# Engineering an antibody Fv against a phage baseplate upper protein: VH and VL mutations, one design at a time

The target is a BppU family phage baseplate upper protein from Bacillales, possibly only one domain of it. The baseplate is the assembly at the end of a phage tail that takes part in attachment to the host cell. The binder is an antibody Fv, one VH paired with one VL.

No binding was measured here: the structures were predicted, and each mutation was judged by how good the modelled interface looked.

Target: MTFKIKQNDTKIALKAVLENESGAIDLTGATVRFLMSNYSRSENIIDGLGDIKDAVNGEVWYVFSYDETDQAGIFKAEFEATFSDGRIETFPTEDYLTIEIIQDLG

Starting design: VH: QVQLVQSGAEVKKPGASVKVSCKASGYTFDDGIISWVRQAPGQGLEWMGVIASGGATEYAQKLQGRVTMTTDTSTSTAYMELRSLRSDDTAVYYCAREENDSSLVWGQGTTVTVSS VL: DIQMTQSPSSLSASVGDRVTITCRASEDVEKWLSWYQQKPGKAPKLLIYAASKLQTGVPSRFSGSGSGTDFTLTISSLQPEDFATYYCQQNLDEHTFGQGTKLEIK

Predicted structure:
Amino acid sequence: MTFKIKQNDTKIALKAVLENESGAIDLTGATVRFLMSNYSRSENIIDGLGDIKDAVNGEVWYVFSYDETDQAGIFKAEFEATFSDGRIETFPTEDYLTIEIIQDLG
Amino acid sequence: QVQLVQSGAEVKKPGASVKVSCKASGYTFDDGIISWVRQAPGQGLEWMGVIASGGATEYAQKLQGRVTMTTDTSTSTAYMELRSLRSDDTAVYYCAREENDSSLVWGQGTTVTVSS
Amino acid sequence: DIQMTQSPSSLSASVGDRVTITCRASEDVEKWLSWYQQKPGKAPKLLIYAASKLQTGVPSRFSGSGSGTDFTLTISSLQPEDFATYYCQQNLDEHTFGQGTKLEIK
């Protein structure tokens, strides 16, 4: 699954529903991090807080800032939920999100 | 049923270029990543790089400067061009669609022979 | 780049045998490892992704294990159609392949 952003776009939201094999995750009382790295996952580019929009139904957004979309390329990302009991889960559970920042030609 | 169909075999001289096509059918090529992998005769697999549908690329470091990958979404076709060919570029060239960071759907391969 | 070393380079086995093939990475690749099967004249076929996840349509006699630098592909009861060359691939940095393991009929 690939999410596309034009280089230097602002206020672009990545909107996700965090799920496992049993369906959407209840994020009540949780915090969510958004982590993004370069394609080879050797460098962390983003480590930010997700904005939980509907905790019971697992909806979280990450809004990119200008300086987070200023380099074109292929990136890998995930959400990391920390629950009130201290349990940590990452999403997607079996892969990464792929983010494509498309070169601005004009 | 998703399929990748590649262009036919090529015979080239050293110093020339080759451009291999990889046409997707059974889905719309407006999402995802195509990888390119080659295999020299009697040898193992070698990753060459990837291209995302919006045109972003990552190339193997050893091929930087000699390889260009492109896409044409109107024809659902990915392309790989290798320039300044050498005899050790003789190989079968595969395209593959990635799923879960792995190459799931493979083209049939394109044999490129580089000889003087 | 990350070098992948498979062991053994070749082996002979009989139908019904349990077979193990190992793959060692020169650097920690976490769980980001795939296994492929290739028959002569054919494109490779994905068997296992993320070290241990069985690809849809692959028989359950195939399994993968490991994390970090040491990984194993196991075929629990060899079938006639399993005689092929097997490759591991790390999916962290430049997605390098192992040199291959040729599995032949005894």

Residues are numbered sequentially along each chain, so these are not Kabat positions.

In the starting model, VH lay along a target strand containing E100, with I74 and K4 close by. Its second CDR did much of the work: the backbones of G54, G55 and A56 hydrogen-bonded to the target's E100, A52 and A56 packed against I74, and S53 hydrogen-bonded to K4. In the third CDR, D101 formed salt bridges with the target's R41 and K76, although it also sat near the like-charged D95. VL covered the neighbouring loops, with W32 against R41 and Y96, L92 on R41, and D93 on S40.

Each design below carried its mutations on the incumbent, meaning the best design up to that point.

## VH G to D at position 54, with VL A to G at position 50

VH G54 sat in the second CDR and gave a backbone hydrogen bond to the target's E100. VL A50, in the second light-chain CDR, had no steady contact with the target. With both mutations applied, contact with the target was predicted to weaken severely, so the incumbent stayed. The variant could not be placed reliably, which means its new contacts can't be read. One plausible reason is that the aspartate put a negative charge beside the target's own glutamate, but the two mutations were not separated here.

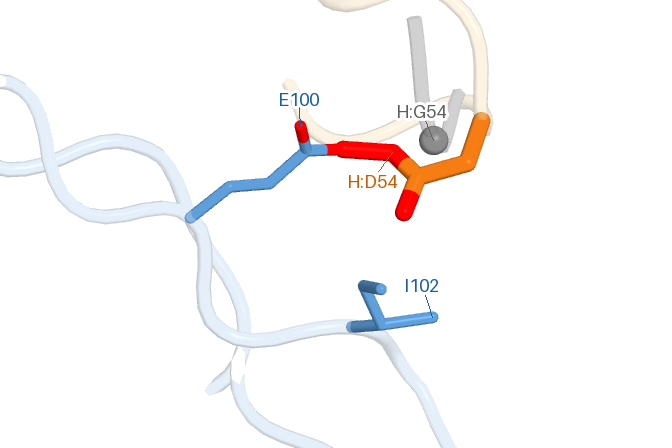
Close-up of G to D at position 54 of VH, with the old side chain in gray, the new one in orange and the target's E100 and I102 in blue. Each close-up shows one of several predicted models, with close polar atoms joined by dashes; the description keeps to bonds found in a majority of the models.

## VH S to R at position 53

VH S53, next door in the same loop, used its small polar side chain to hydrogen-bond to the target's K4. This design put arginine there. Once assessed, it was predicted to fall far behind the incumbent, and it was dropped. Again the model offered no dependable position for the new residue. Arginine is much larger than serine and carries the same positive charge as K4, so crowding and repulsion are the likely problems.

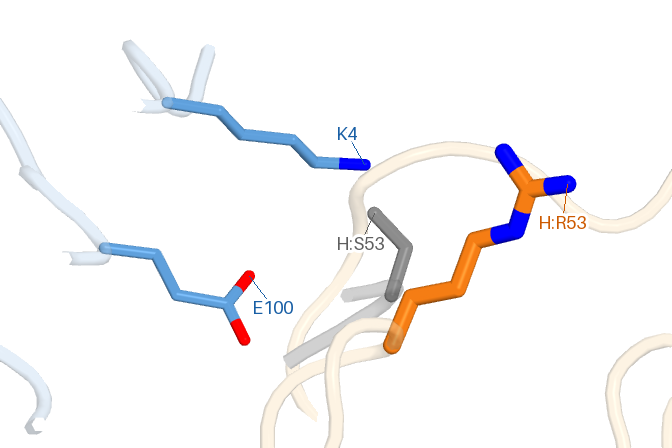
Close-up of S to R at position 53 of VH, with the target's K4 and E100.

## VH G to F at position 55

VH G55 was another glycine whose backbone hydrogen-bonded to the target's E100. The mutation replaced a residue with no side chain by one with a large aromatic ring. Note the prediction: phenylalanine was expected to weaken the complex with the target, so the incumbent was kept. The variant's own pose was too uncertain to show what the ring touched. The simplest inference is that there was little room for so much bulk where the loop backbone met the target.

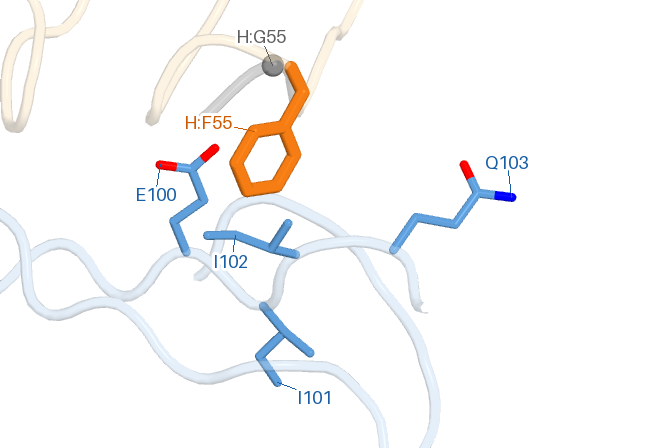
Close-up of G to F at position 55 of VH, laid onto the earlier design's pose, with the target's E100, I101, I102 and Q103.

## VL Y to F at position 49

VL Y49 is a framework residue, and it made no steady contact with the target. Changing it to phenylalanine removed only the hydroxyl group. In this variant, the modelled bond with the target was about as strong as in the incumbent, which therefore stayed in place. F49 made no steady contact either, so a neutral result is what one would expect from a small change away from the interface.

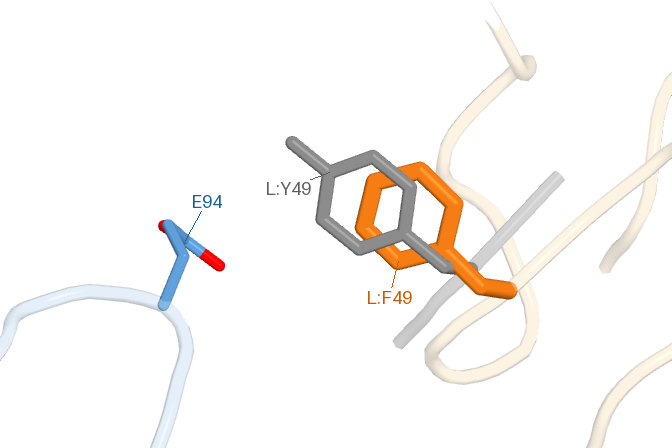
Close-up of Y to F at position 49 of VL, with the target's E94.

## VL L to Y at position 92

VL L92, in the third light-chain CDR, packed its aliphatic side chain on the target's R41. The mutation put tyrosine in its place. With tyrosine there, engagement with the target was predicted to be enhanced, and this design became the new incumbent. Y92 still packed on R41 and added a backbone hydrogen bond to it. Elsewhere, VH E58 gained hydrogen bonds to the target's N38, Y39 and S40, while VH D31 lost its bond to T2. An aromatic ring offers a broad surface to an arginine, which probably helped.

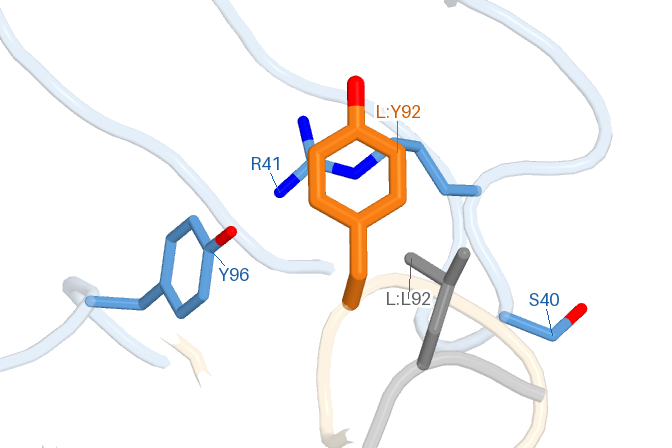
Close-up of L to Y at position 92 of VL, with the target's S40, R41 and Y96.

## VL E to L at position 94

In the new incumbent, VL E94 made only marginal contact with the target's S40. Leucine swapped that negative charge for a greasy side chain. The variant showed poorer predicted binding, and Y92 went forward without it. This is a puzzling one: L94 packed on both Y39 and S40, and neighbouring VL residues gained contacts too, while VH E58 lost its hydrogen bonds. The contacts don't clearly explain the drop.

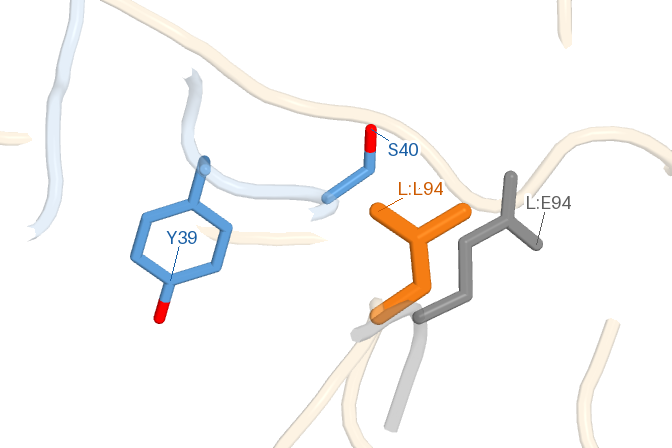
Close-up of E to L at position 94 of VL, with the target's Y39 and S40.

## VH I to L at position 33

VH I33, in the first heavy-chain CDR, packed on the target's Y39 and T98. Leucine is the same size and just as hydrophobic, only branched differently. With this mutation applied, contact with the target was predicted to persist essentially unchanged, so the incumbent stayed. L33 kept both partners and also reached I74. VH E58 lost its hydrogen bonds to N38, Y39 and S40, with no visible penalty overall. Similar size and greasiness probably account for the tie.

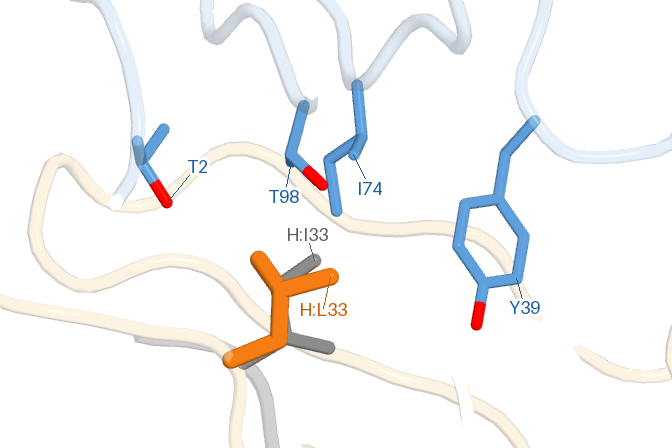
Close-up of I to L at position 33 of VH, with the target's T2, Y39, I74 and T98.

## VL K to N at position 31

VL K31, in the first light-chain CDR, used its side chain to hydrogen-bond to the backbone of the target's T93, close to the acidic E94 and D95. Asparagine is shorter and uncharged. On assessment, the design was predicted to underperform the incumbent, and it was not carried forward. N31 had no steady contact with the target. Losing both the reach and the positive charge beside an acidic stretch is a reasonable explanation.

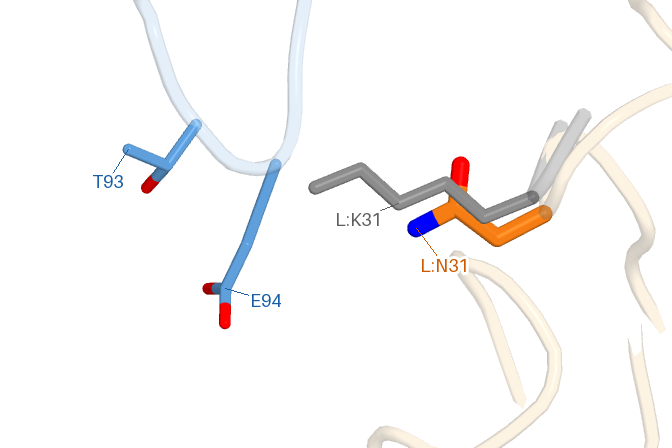
Close-up of K to N at position 31 of VL, with the target's T93 and E94.

## VL A to G at position 50, with VL K to N at position 53

Both positions are in the second light-chain CDR. A50 only grazed the target's E94, whereas K53 packed on that residue and formed a salt bridge with it. Note the prediction for the pair: it was expected to leave the complex about as strong as before, so the incumbent held. G50 had no steady contact, and N53 replaced the salt bridge with a hydrogen bond to E94. That remaining polar contact may have been enough, although the pair was only tested together.

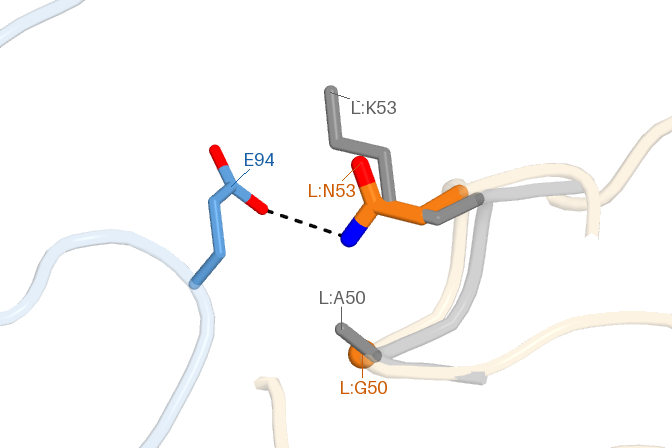
Close-up of K to N at position 53 and A to G at position 50 of VL, with the target's E94.

## VH G to S at position 54

This design returned to VH G54 and its backbone hydrogen bond to the target's E100, this time with a small, uncharged serine. In the variant, the modelled bond with the target was weaker than in the incumbent, which stayed. S54 still hydrogen-bonded to E100, but S53 lost its bond to K4, and the backbones of G55 and A56 lost theirs to E100. Even a small side chain seems to have disturbed this loop.

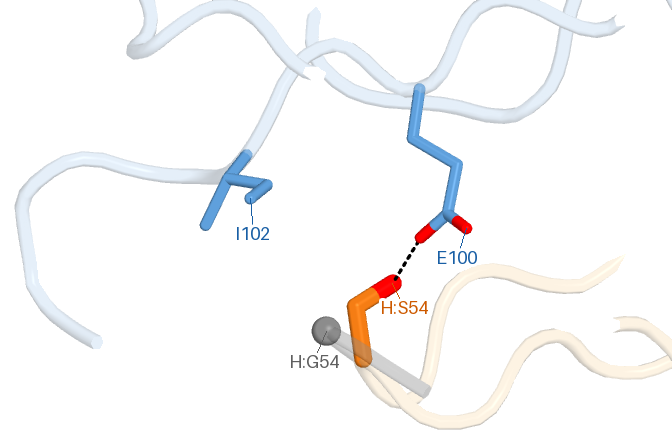
Close-up of G to S at position 54 of VH, with the target's E100 and I102.

## VL K to E at position 31, with VL W to Y at position 32

K31 still held the backbone of the target's T93, and its neighbour W32 packed on E94, D95 and Y96 and hydrogen-bonded to Y96. The mutations reversed the charge at one position and shrank the aromatic ring at the other. With both in place, engagement with the target was predicted to be impaired, and neither was kept. E31 had no steady contact, and Y32 packed on R41 instead. A negative charge facing E94 and D95 is a likely handicap, but the share owed to each mutation is unknown.

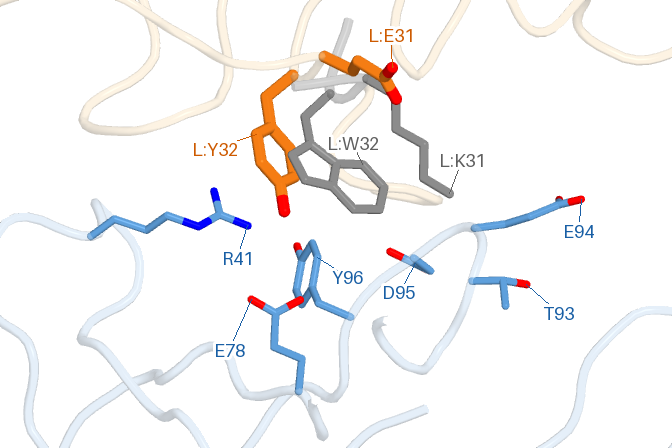
Close-up of W to Y at position 32 and K to E at position 31 of VL, with the target's R41, E78, T93, E94, D95 and Y96.

## VH E to T at position 58

VH E58, at the end of the second CDR, packed on the target's N38, Y39 and S40 and hydrogen-bonded to all three. Threonine is smaller and uncharged. The variant showed practically unchanged predicted binding, so the incumbent remained. T58 kept only its packing on Y39, and the salt bridge from VH D101 to K76 disappeared as well. D101 gained a hydrogen bond to the backbone of Y96, but the contacts don't really explain why so much could go at no apparent cost.

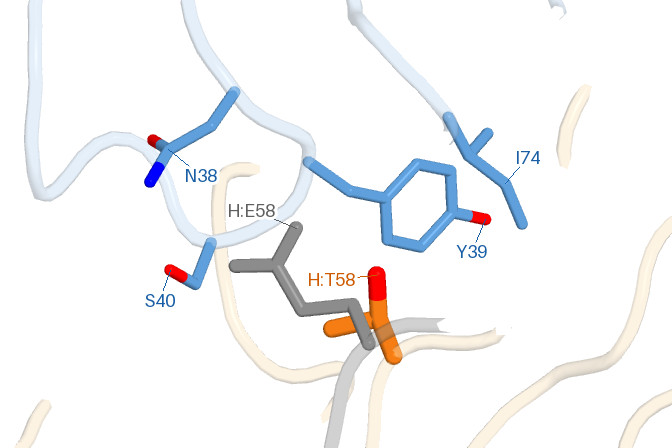
Close-up of E to T at position 58 of VH, with the target's N38, Y39, S40 and I74.

## VH T to A at position 57

VH T57 made only slight contact with the target's I74. Alanine removed its hydroxyl and a methyl group. With the mutation applied, contact with the target was predicted to hold steady, and the incumbent was retained. A57 touched I74 just as lightly, and VH N100 picked up some packing on D95. Trimming a side chain that did so little would be expected to matter little.

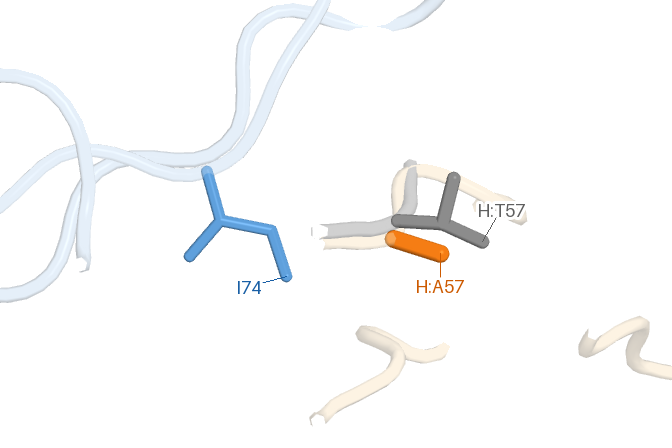
Close-up of T to A at position 57 of VH, with the target's I74.

## VH I to L at position 33, with VH S to G at position 102

The leucine came back, now paired with a mutation in the third heavy-chain CDR. I33 packed on the target's Y39 and T98, while S102 had no steady contact. Assessed together, the two mutations were predicted to outperform the incumbent by a wide margin, and both were carried forward. L33 packed on I74 and T98, and the backbone of G102 hydrogen-bonded to Y96. Nearby, E98 engaged Y39 and N100 reached the backbone of M1. Leucine alone had been neutral on the same background, so the gain likely depended on glycine, whose small size may have let the loop settle closer. Glycine was never tested alone.

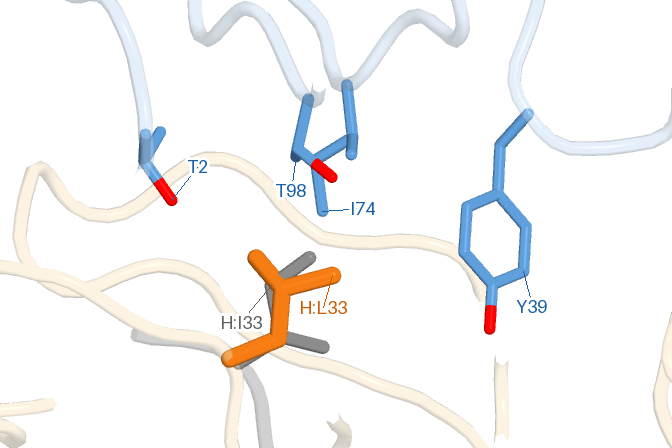
Close-up of I to L at position 33 of VH, with the target's T2, Y39, I74 and T98.

## VL Y to F at position 92

The last design revisited VL Y92, which packed on the target's R41 and made backbone hydrogen bonds to R41 and K76. Phenylalanine keeps the ring and drops the hydroxyl. Note the prediction: the change was expected to leave the complex essentially unchanged, so tyrosine stayed. F92 kept every one of those contacts, which suggests that the ring matters here and the hydroxyl doesn't.

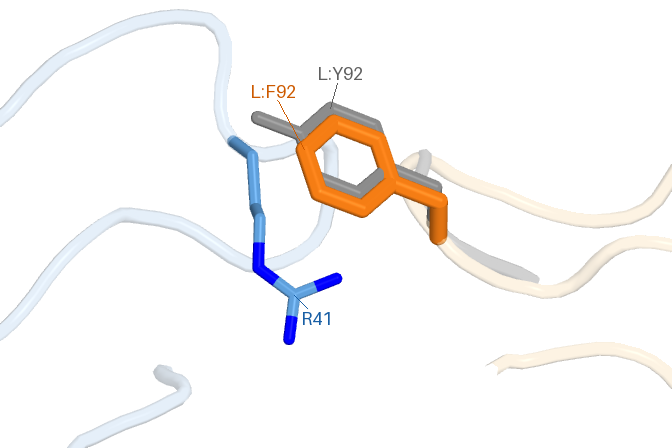
Close-up of Y to F at position 92 of VL, with the target's R41.

## The final design

The best design overall carried three mutations: L to Y at position 92 of VL, and I to L at position 33 and S to G at position 102 of VH. It was predicted to bind far better than the starting design, with a confidently modelled interface.

Final design: VH: QVQLVQSGAEVKKPGASVKVSCKASGYTFDDGLISWVRQAPGQGLEWMGVIASGGATEYAQKLQGRVTMTTDTSTSTAYMELRSLRSDDTAVYYCAREENDGSLVWGQGTTVTVSS VL: DIQMTQSPSSLSASVGDRVTITCRASEDVEKWLSWYQQKPGKAPKLLIYAASKLQTGVPSRFSGSGSGTDFTLTISSLQPEDFATYYCQQNYDEHTFGQGTKLEIK

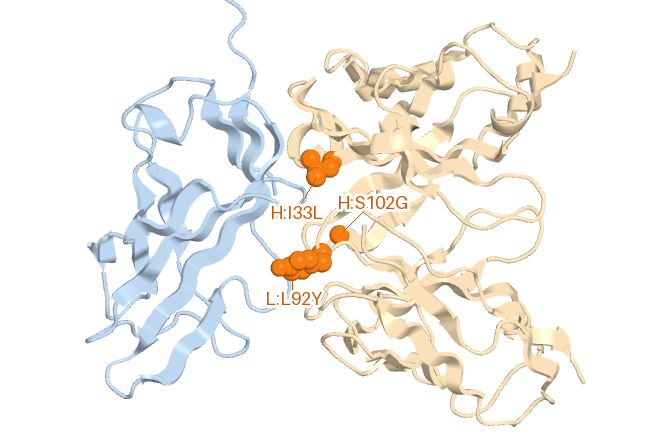
The whole final complex, with the target in pale blue, the binder in pale orange and the side chains that differ from the start shown as orange spheres.

## What this target wants from a binder

The predictions favor a compact VH loop against the target's E100. Positions 54 and 55 did best as glycine: serine at 54 and phenylalanine at 55 each looked worse, and aspartate at 54 looked far worse, though it was tested alongside a VL change. Position 53 favors a small polar residue beside K4, not a bulky positive one.

At VH 33, a medium-sized aliphatic residue suits the patch around I74 and T98, and isoleucine and leucine tied when compared directly. Glycine at VH 102 looks valuable, with the caveat that its support comes from a paired design.

On VL, position 92 favors an aromatic ring over R41, with or without a hydroxyl. Position 31 favors lysine near the acidic stretch at E94 and D95. Tryptophan at 32 packs there too, but its own importance was not isolated. Glutamate at 94 was preferred to leucine for reasons the contacts leave open.

VH 57 and 58 and VL 49 tolerated the changes tried, as did VL 50 and 53 when changed together. What the predictions advise against is added bulk or negative charge near E100, extra positive charge near K4, and the loss of lysine beside the acidic loop.